Biochemist: Which surface does this minibinder cover on its target, an EfeO-type cupredoxin-like domain-containing protein from an Acidobacteriota bacterium?

The target: MLIAFAVQSASAQLRVIEVLADKDSRYKIAGENRPEITVKAGEPVLLRLTARKGKSWNRDGSIHGFSLLRAKDRSKVLGWDLLLRPGTQEFQMTAPAEPGEYVVVCTVVCSEDHEGMNMKFVVLPQS

The starting binder: QELSEEERERIRRRLRELSLDEIVELMLERQRRNAPGYTKEEVLRQFGVDEREFEELRRGGSRELVEEYILMNPALARILYREAERR

Structural biologist: Mostly loops, around target residues Ser56 to Arg59 and Thr107 to Glu112, plus helical His114 and Glu115. All structures and binding effects here are computed rather than measured.

Biochemist: In the first trial, do phenylalanine in place of Ala35 and tryptophans in place of Gly48 and Tyr69 compromise binding?

Structural biologist: No, they're a predicted improvement and carry forward. Two small binder loop residues gain reach: Phe35 meets target Val105, Thr107 and His114, and Trp48 covers target Trp57 to Arg59. Binder position 69 loses contact with target Arg59. Added packing may help, but no mutation is isolated.

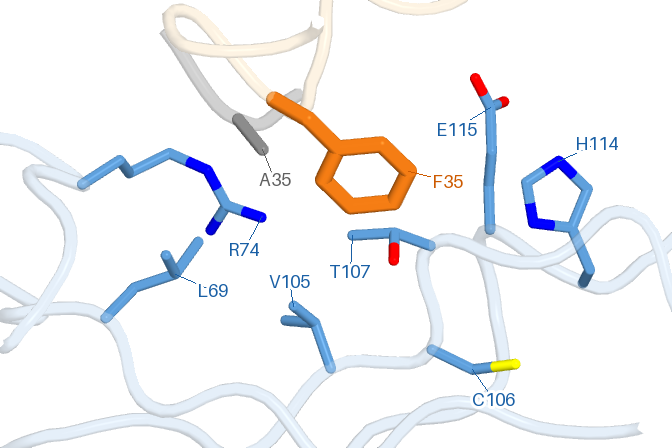
Phenylalanine (orange) in place of Ala35 (gray), with target residues including Val105, Thr107 and His114 in blue. These views use one predicted model apiece and draw its polar contacts as dashes; the text counts only contacts that most of the models share.

Biochemist: Would glutamine in place of Asn73 bind any differently from the best design so far?

Structural biologist: Yes, more strongly in the prediction, so it stays. This loop residue keeps touching target Ser56 and now reaches target Trp57, hydrogen-bonding to its backbone. The extra length probably positions the amide better.

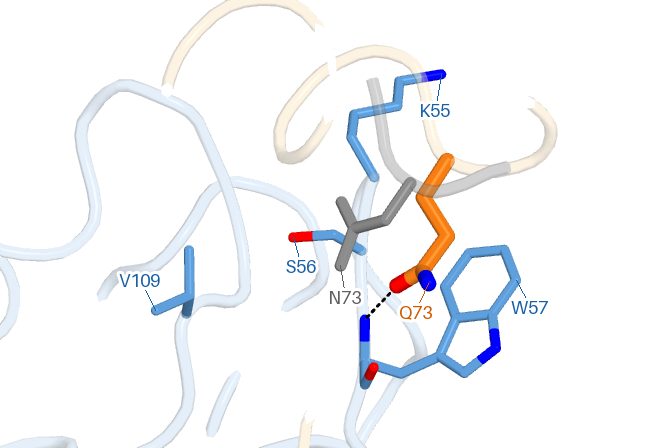
Glutamine in place of Asn73, with target Ser56 and Trp57.

Biochemist: Weaker or stronger: histidine in place of Met27?

Structural biologist: Predicted weaker, so it's dropped. Either side chain, in helix 2, only grazes target Val109. Binder Gln46 loses its hydrogen bond to that valine's backbone, suggesting an indirect effect.

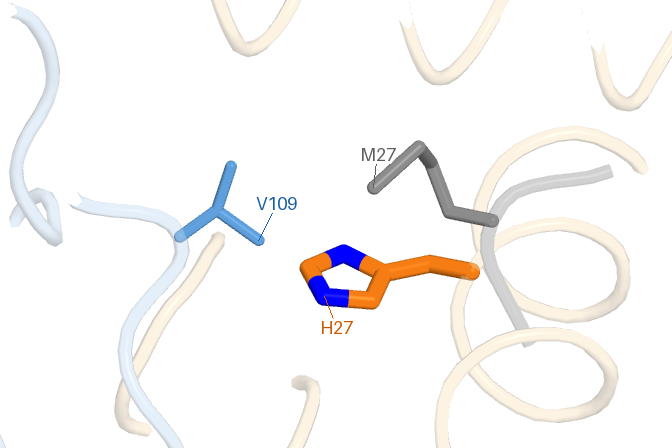
Histidine in place of Met27, with target Val109.

Biochemist: How would you describe the impact of alanine in place of Arg14, arginine in place of Glu51 and glutamate in place of Met72?

Structural biologist: Negative, the prediction says. Of these helical residues, only Met72 even brushes the target, at Trp57, and no replacement makes steady contact. Binder Gln31 and Gln46 lose hydrogen bonds, though Gln31 gains another; the cause is unclear.

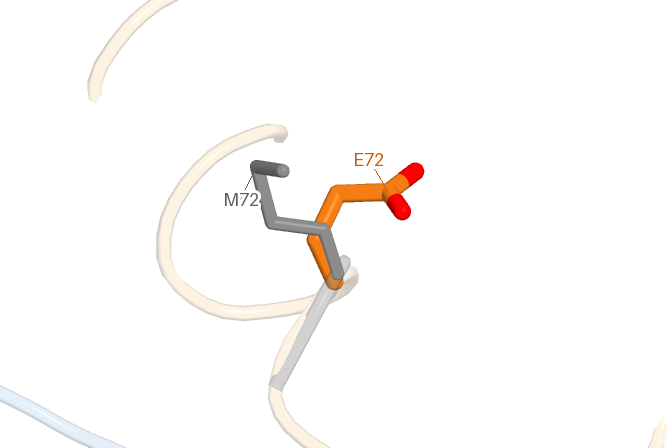
Glutamate in place of Met72, with no target residue close enough to draw.

Biochemist: True or false: histidine in place of Met27, with arginines in place of Glu29 and Glu51, would cost some binding.

Structural biologist: True, predicted binding falls. Neither helical position taking arginine engages the target, before or after, and His27 stays peripheral. Binder Arg45 loses contacts with target Asn58 and Arg59, which may contribute.

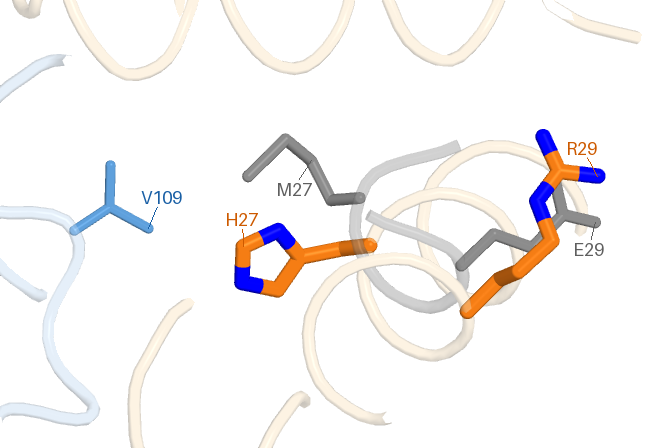
Histidine in place of Met27 and arginine in place of Glu29, with target Val109.

Biochemist: Do aspartate in place of Gln31, tryptophan in place of Gln73 and glutamate in place of Leu76 compromise binding?

Structural biologist: Yes, severely in the prediction, which cannot place the binder reliably. Previously the glutamines hydrogen-bond to target His114 and Trp57, and the leucine lies near target Val109. Losing those amides or putting charge beside valine could each hurt.

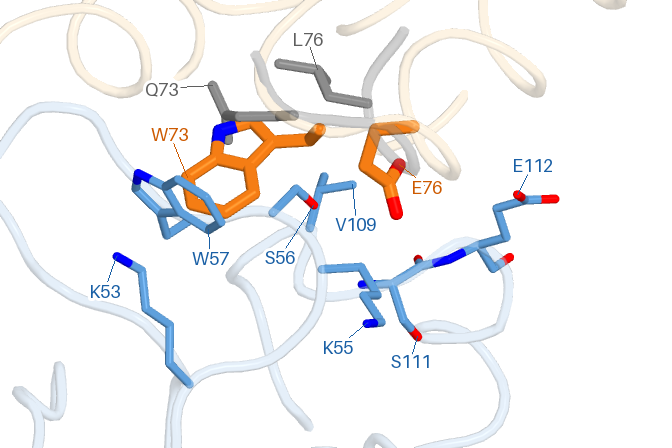
Tryptophan in place of Gln73 and glutamate in place of Leu76, overlaid on the earlier pose, with target Ser56, Trp57 and Val109.

Biochemist: Would asparagine in place of Arg30 change binding?

Structural biologist: Yes, it's predicted to be far weaker. From helix 2, arginine hydrogen-bonds to target His114 and forms a salt bridge with target Glu115. Asparagine manages only a hydrogen bond to that glutamate, so reach and positive charge probably matter.

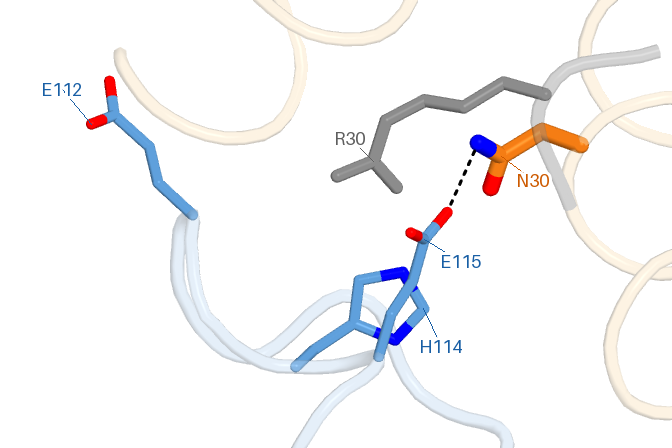
Asparagine in place of Arg30, with target His114 and Glu115.

Biochemist: Weaker or stronger: histidine in place of Ala75?

Structural biologist: Weaker, as modelled. This helix 6 alanine rests against target Lys55 and Ser111; histidine adds target Ser56, Val109 and Glu112. But binder Arg45 loses its salt bridge to target Asp60, so the bulk may disturb the fit elsewhere.

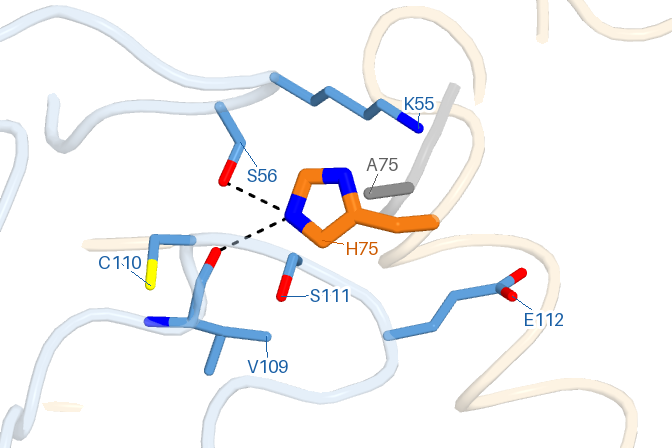
Histidine in place of Ala75, with target Lys55, Val109 and Ser111.

Biochemist: What's the impact of histidine in place of Met27, phenylalanine in place of Asn34 and alanine in place of Leu57?

Structural biologist: Positive, by prediction, and all three join the best design so far. In helix 2, Phe34 still lies against target Glu115 but loses asparagine's hydrogen bond to it. Binder His27 remains marginal, and binder position 57 stays off the interface. Binder Phe35 gains packing against target Thr107 and His114, a possible explanation, although histidine alone is unfavorable.

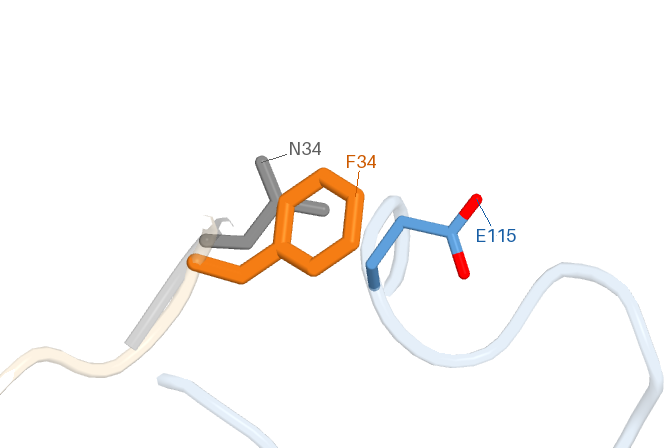
Phenylalanine in place of Asn34, with target Glu115.

Biochemist: True or false: serine in place of Phe34 and glycine in place of Trp48 would cost binding.

Structural biologist: False; predicted binding improves, and both are kept. Serine's hydroxyl restores a hydrogen bond to target Glu115. Glycine gives up tryptophan's hold on target Trp57 and Arg59, but binder Trp69 and Asp50 gain contacts there, perhaps compensating.

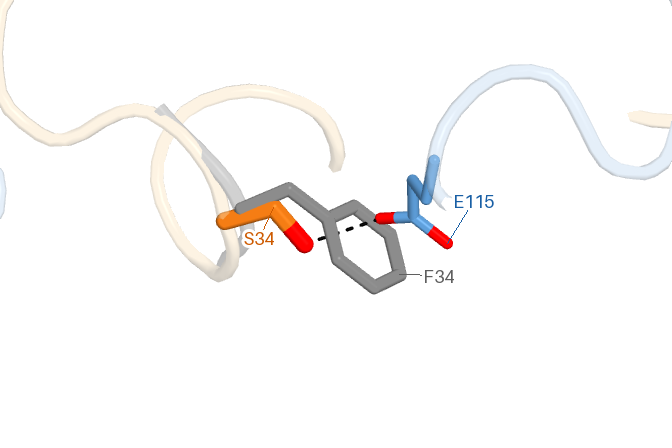
Serine in place of Phe34, with target Glu115.

Biochemist: Do valine in place of Gln46, aspartate in place of Gly48 and asparagine in place of Val49 compromise binding?

Structural biologist: Yes, the predicted loss is large, and no trustworthy arrangement emerges. Valine cannot reproduce glutamine's hydrogen bond from helix 3 to the backbone of target Val109. The other mutations might also reshape the binder loop beside target Arg59.

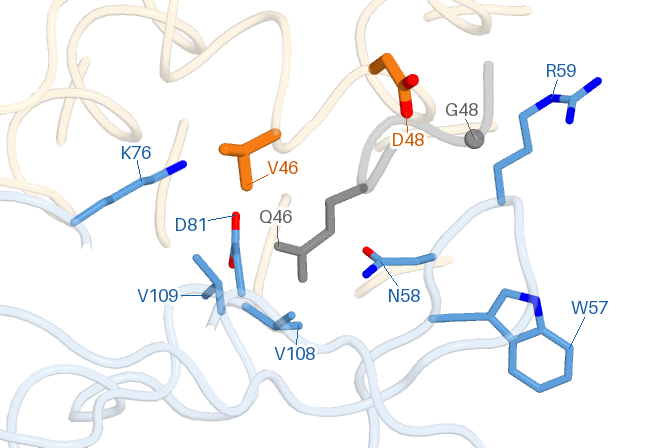
Valine in place of Gln46 and aspartate in place of Gly48, overlaid on the earlier pose, with target Arg59 and Val109.

Biochemist: Would leucine in place of Gln46, alanine in place of Asp50 and arginine in place of Glu53 alter binding?

Structural biologist: Yes, it's computed to be much weaker, and the binder shifts. Leucine meets target Leu83, forfeiting the bond to target Val109. Both acids' salt bridges to target Arg59 vanish, and the new arginine probably repels it.

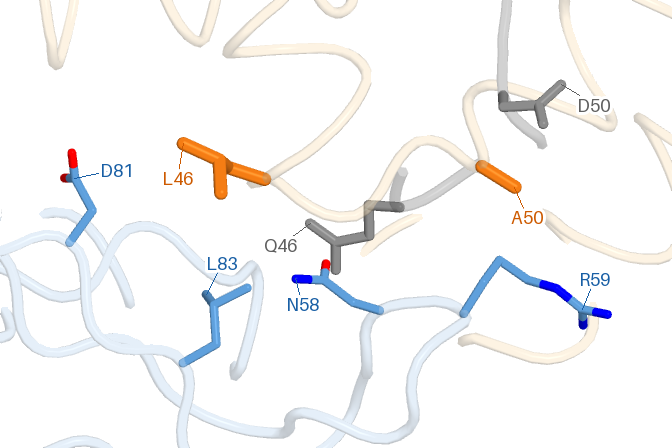
Leucine in place of Gln46 and alanine in place of Asp50, with target Arg59 and Leu83 and the old binder overlaid on the new pose.

Biochemist: Weaker or stronger: threonine in place of Glu42 and asparagine in place of Arg78?

Structural biologist: Predicted weaker. Threonine, in helix 3, loses the salt bridge to target Lys76; asparagine, in helix 6, trades one with target Glu112 for a hydrogen bond. Removing an acid near target Asp81 apparently doesn't compensate.

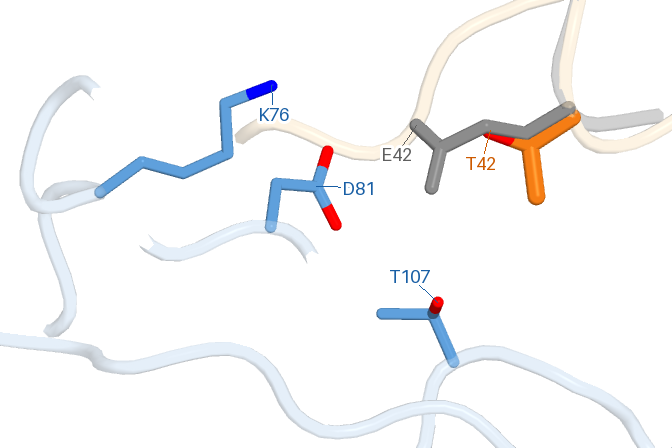
Threonine in place of Glu42, with target Lys76, Asp81 and Thr107.

Biochemist: How would you describe the impact of glutamate in place of Gly48 and serine in place of Gln73?

Structural biologist: Strongly negative, as modelled. Glutamate gains contact with target Arg59 and Asp60, while serine bonds to target Ser56 but no longer reaches Trp57. That shortening is plausibly costly, though either mutation could be responsible.

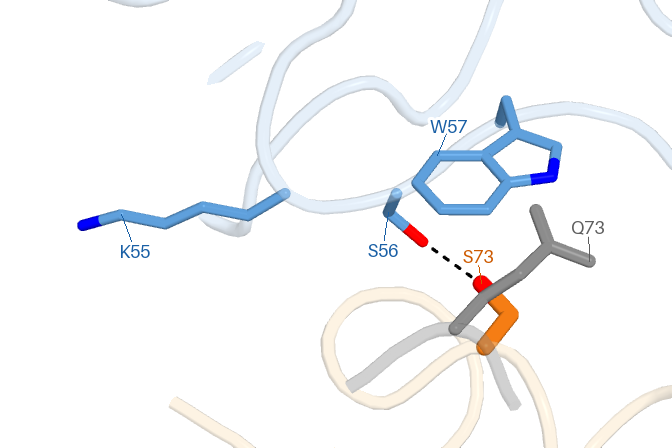
Serine in place of Gln73, with target Ser56 and Trp57.

Biochemist: True or false: threonine in place of Glu53 would cost binding.

Structural biologist: True, predicted binding drops sharply. Short, neutral threonine loses the salt bridge from helix 4 to target Arg59, and binder Asp50 lets go of that arginine too. The acids appear to hold it together.

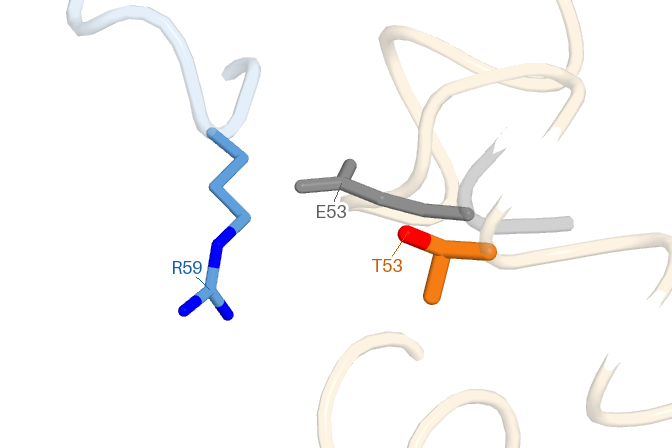
Threonine in place of Glu53, with target Arg59.

Biochemist: Do phenylalanine in place of Ser34, methionine in place of Phe35 and asparagine in place of Gln73 compromise binding?

Structural biologist: Yes, greatly, according to the prediction. Methionine keeps only target Thr107 from the ring's broad footprint, and the other mutations lose hydrogen bonds to target Glu115 and Trp57. Each may contribute.

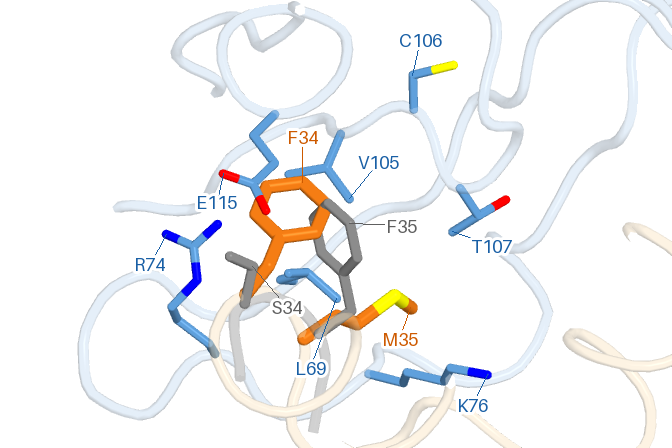
Methionine in place of Phe35 and phenylalanine in place of Ser34, with target Val105, Thr107 and Glu115.

Biochemist: Which design is best overall?

Structural biologist: The tenth trial's, predicted to bind far better than the start, with a confidently modelled interface. It carries His27, Ser34, Phe35, Ala57, Trp69 and Gln73.

Its sequence: QELSEEERERIRRRLRELSLDEIVELHLERQRRSFPGYTKEEVLRQFGVDEREFEEARRGGSRELVEEWILMQPALARILYREAERR

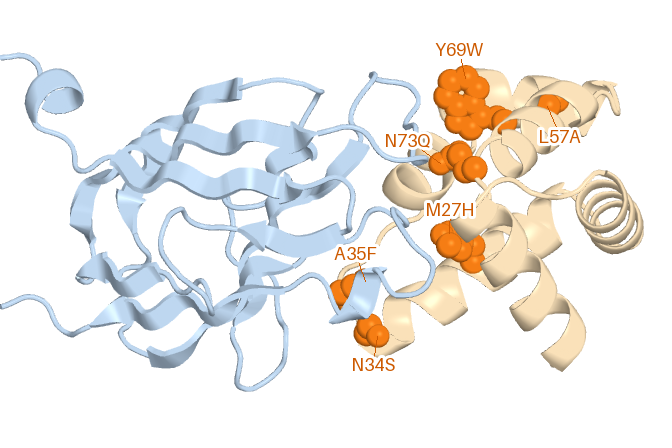
The final complex, target pale blue and binder pale orange, with side chains differing from the start as orange spheres.

Biochemist: What does this target want from a binder?

Structural biologist: The predictions favor complementary charges, most clearly binder Arg30 against target Glu115 and binder Glu53 against target Arg59. They also favor a long amide at binder position 73, reaching target Trp57's backbone, and a small residue at 75.

Combined mutations suggest, less directly, an aromatic ring at binder position 35, a small hydrogen-bond donor at 34, glutamine at 46, acids at 42 and 50, and arginine at 78. Avoid shortening the long polar side chains, facing target Arg59 with positive charge, or adding bulk merely to gain contacts.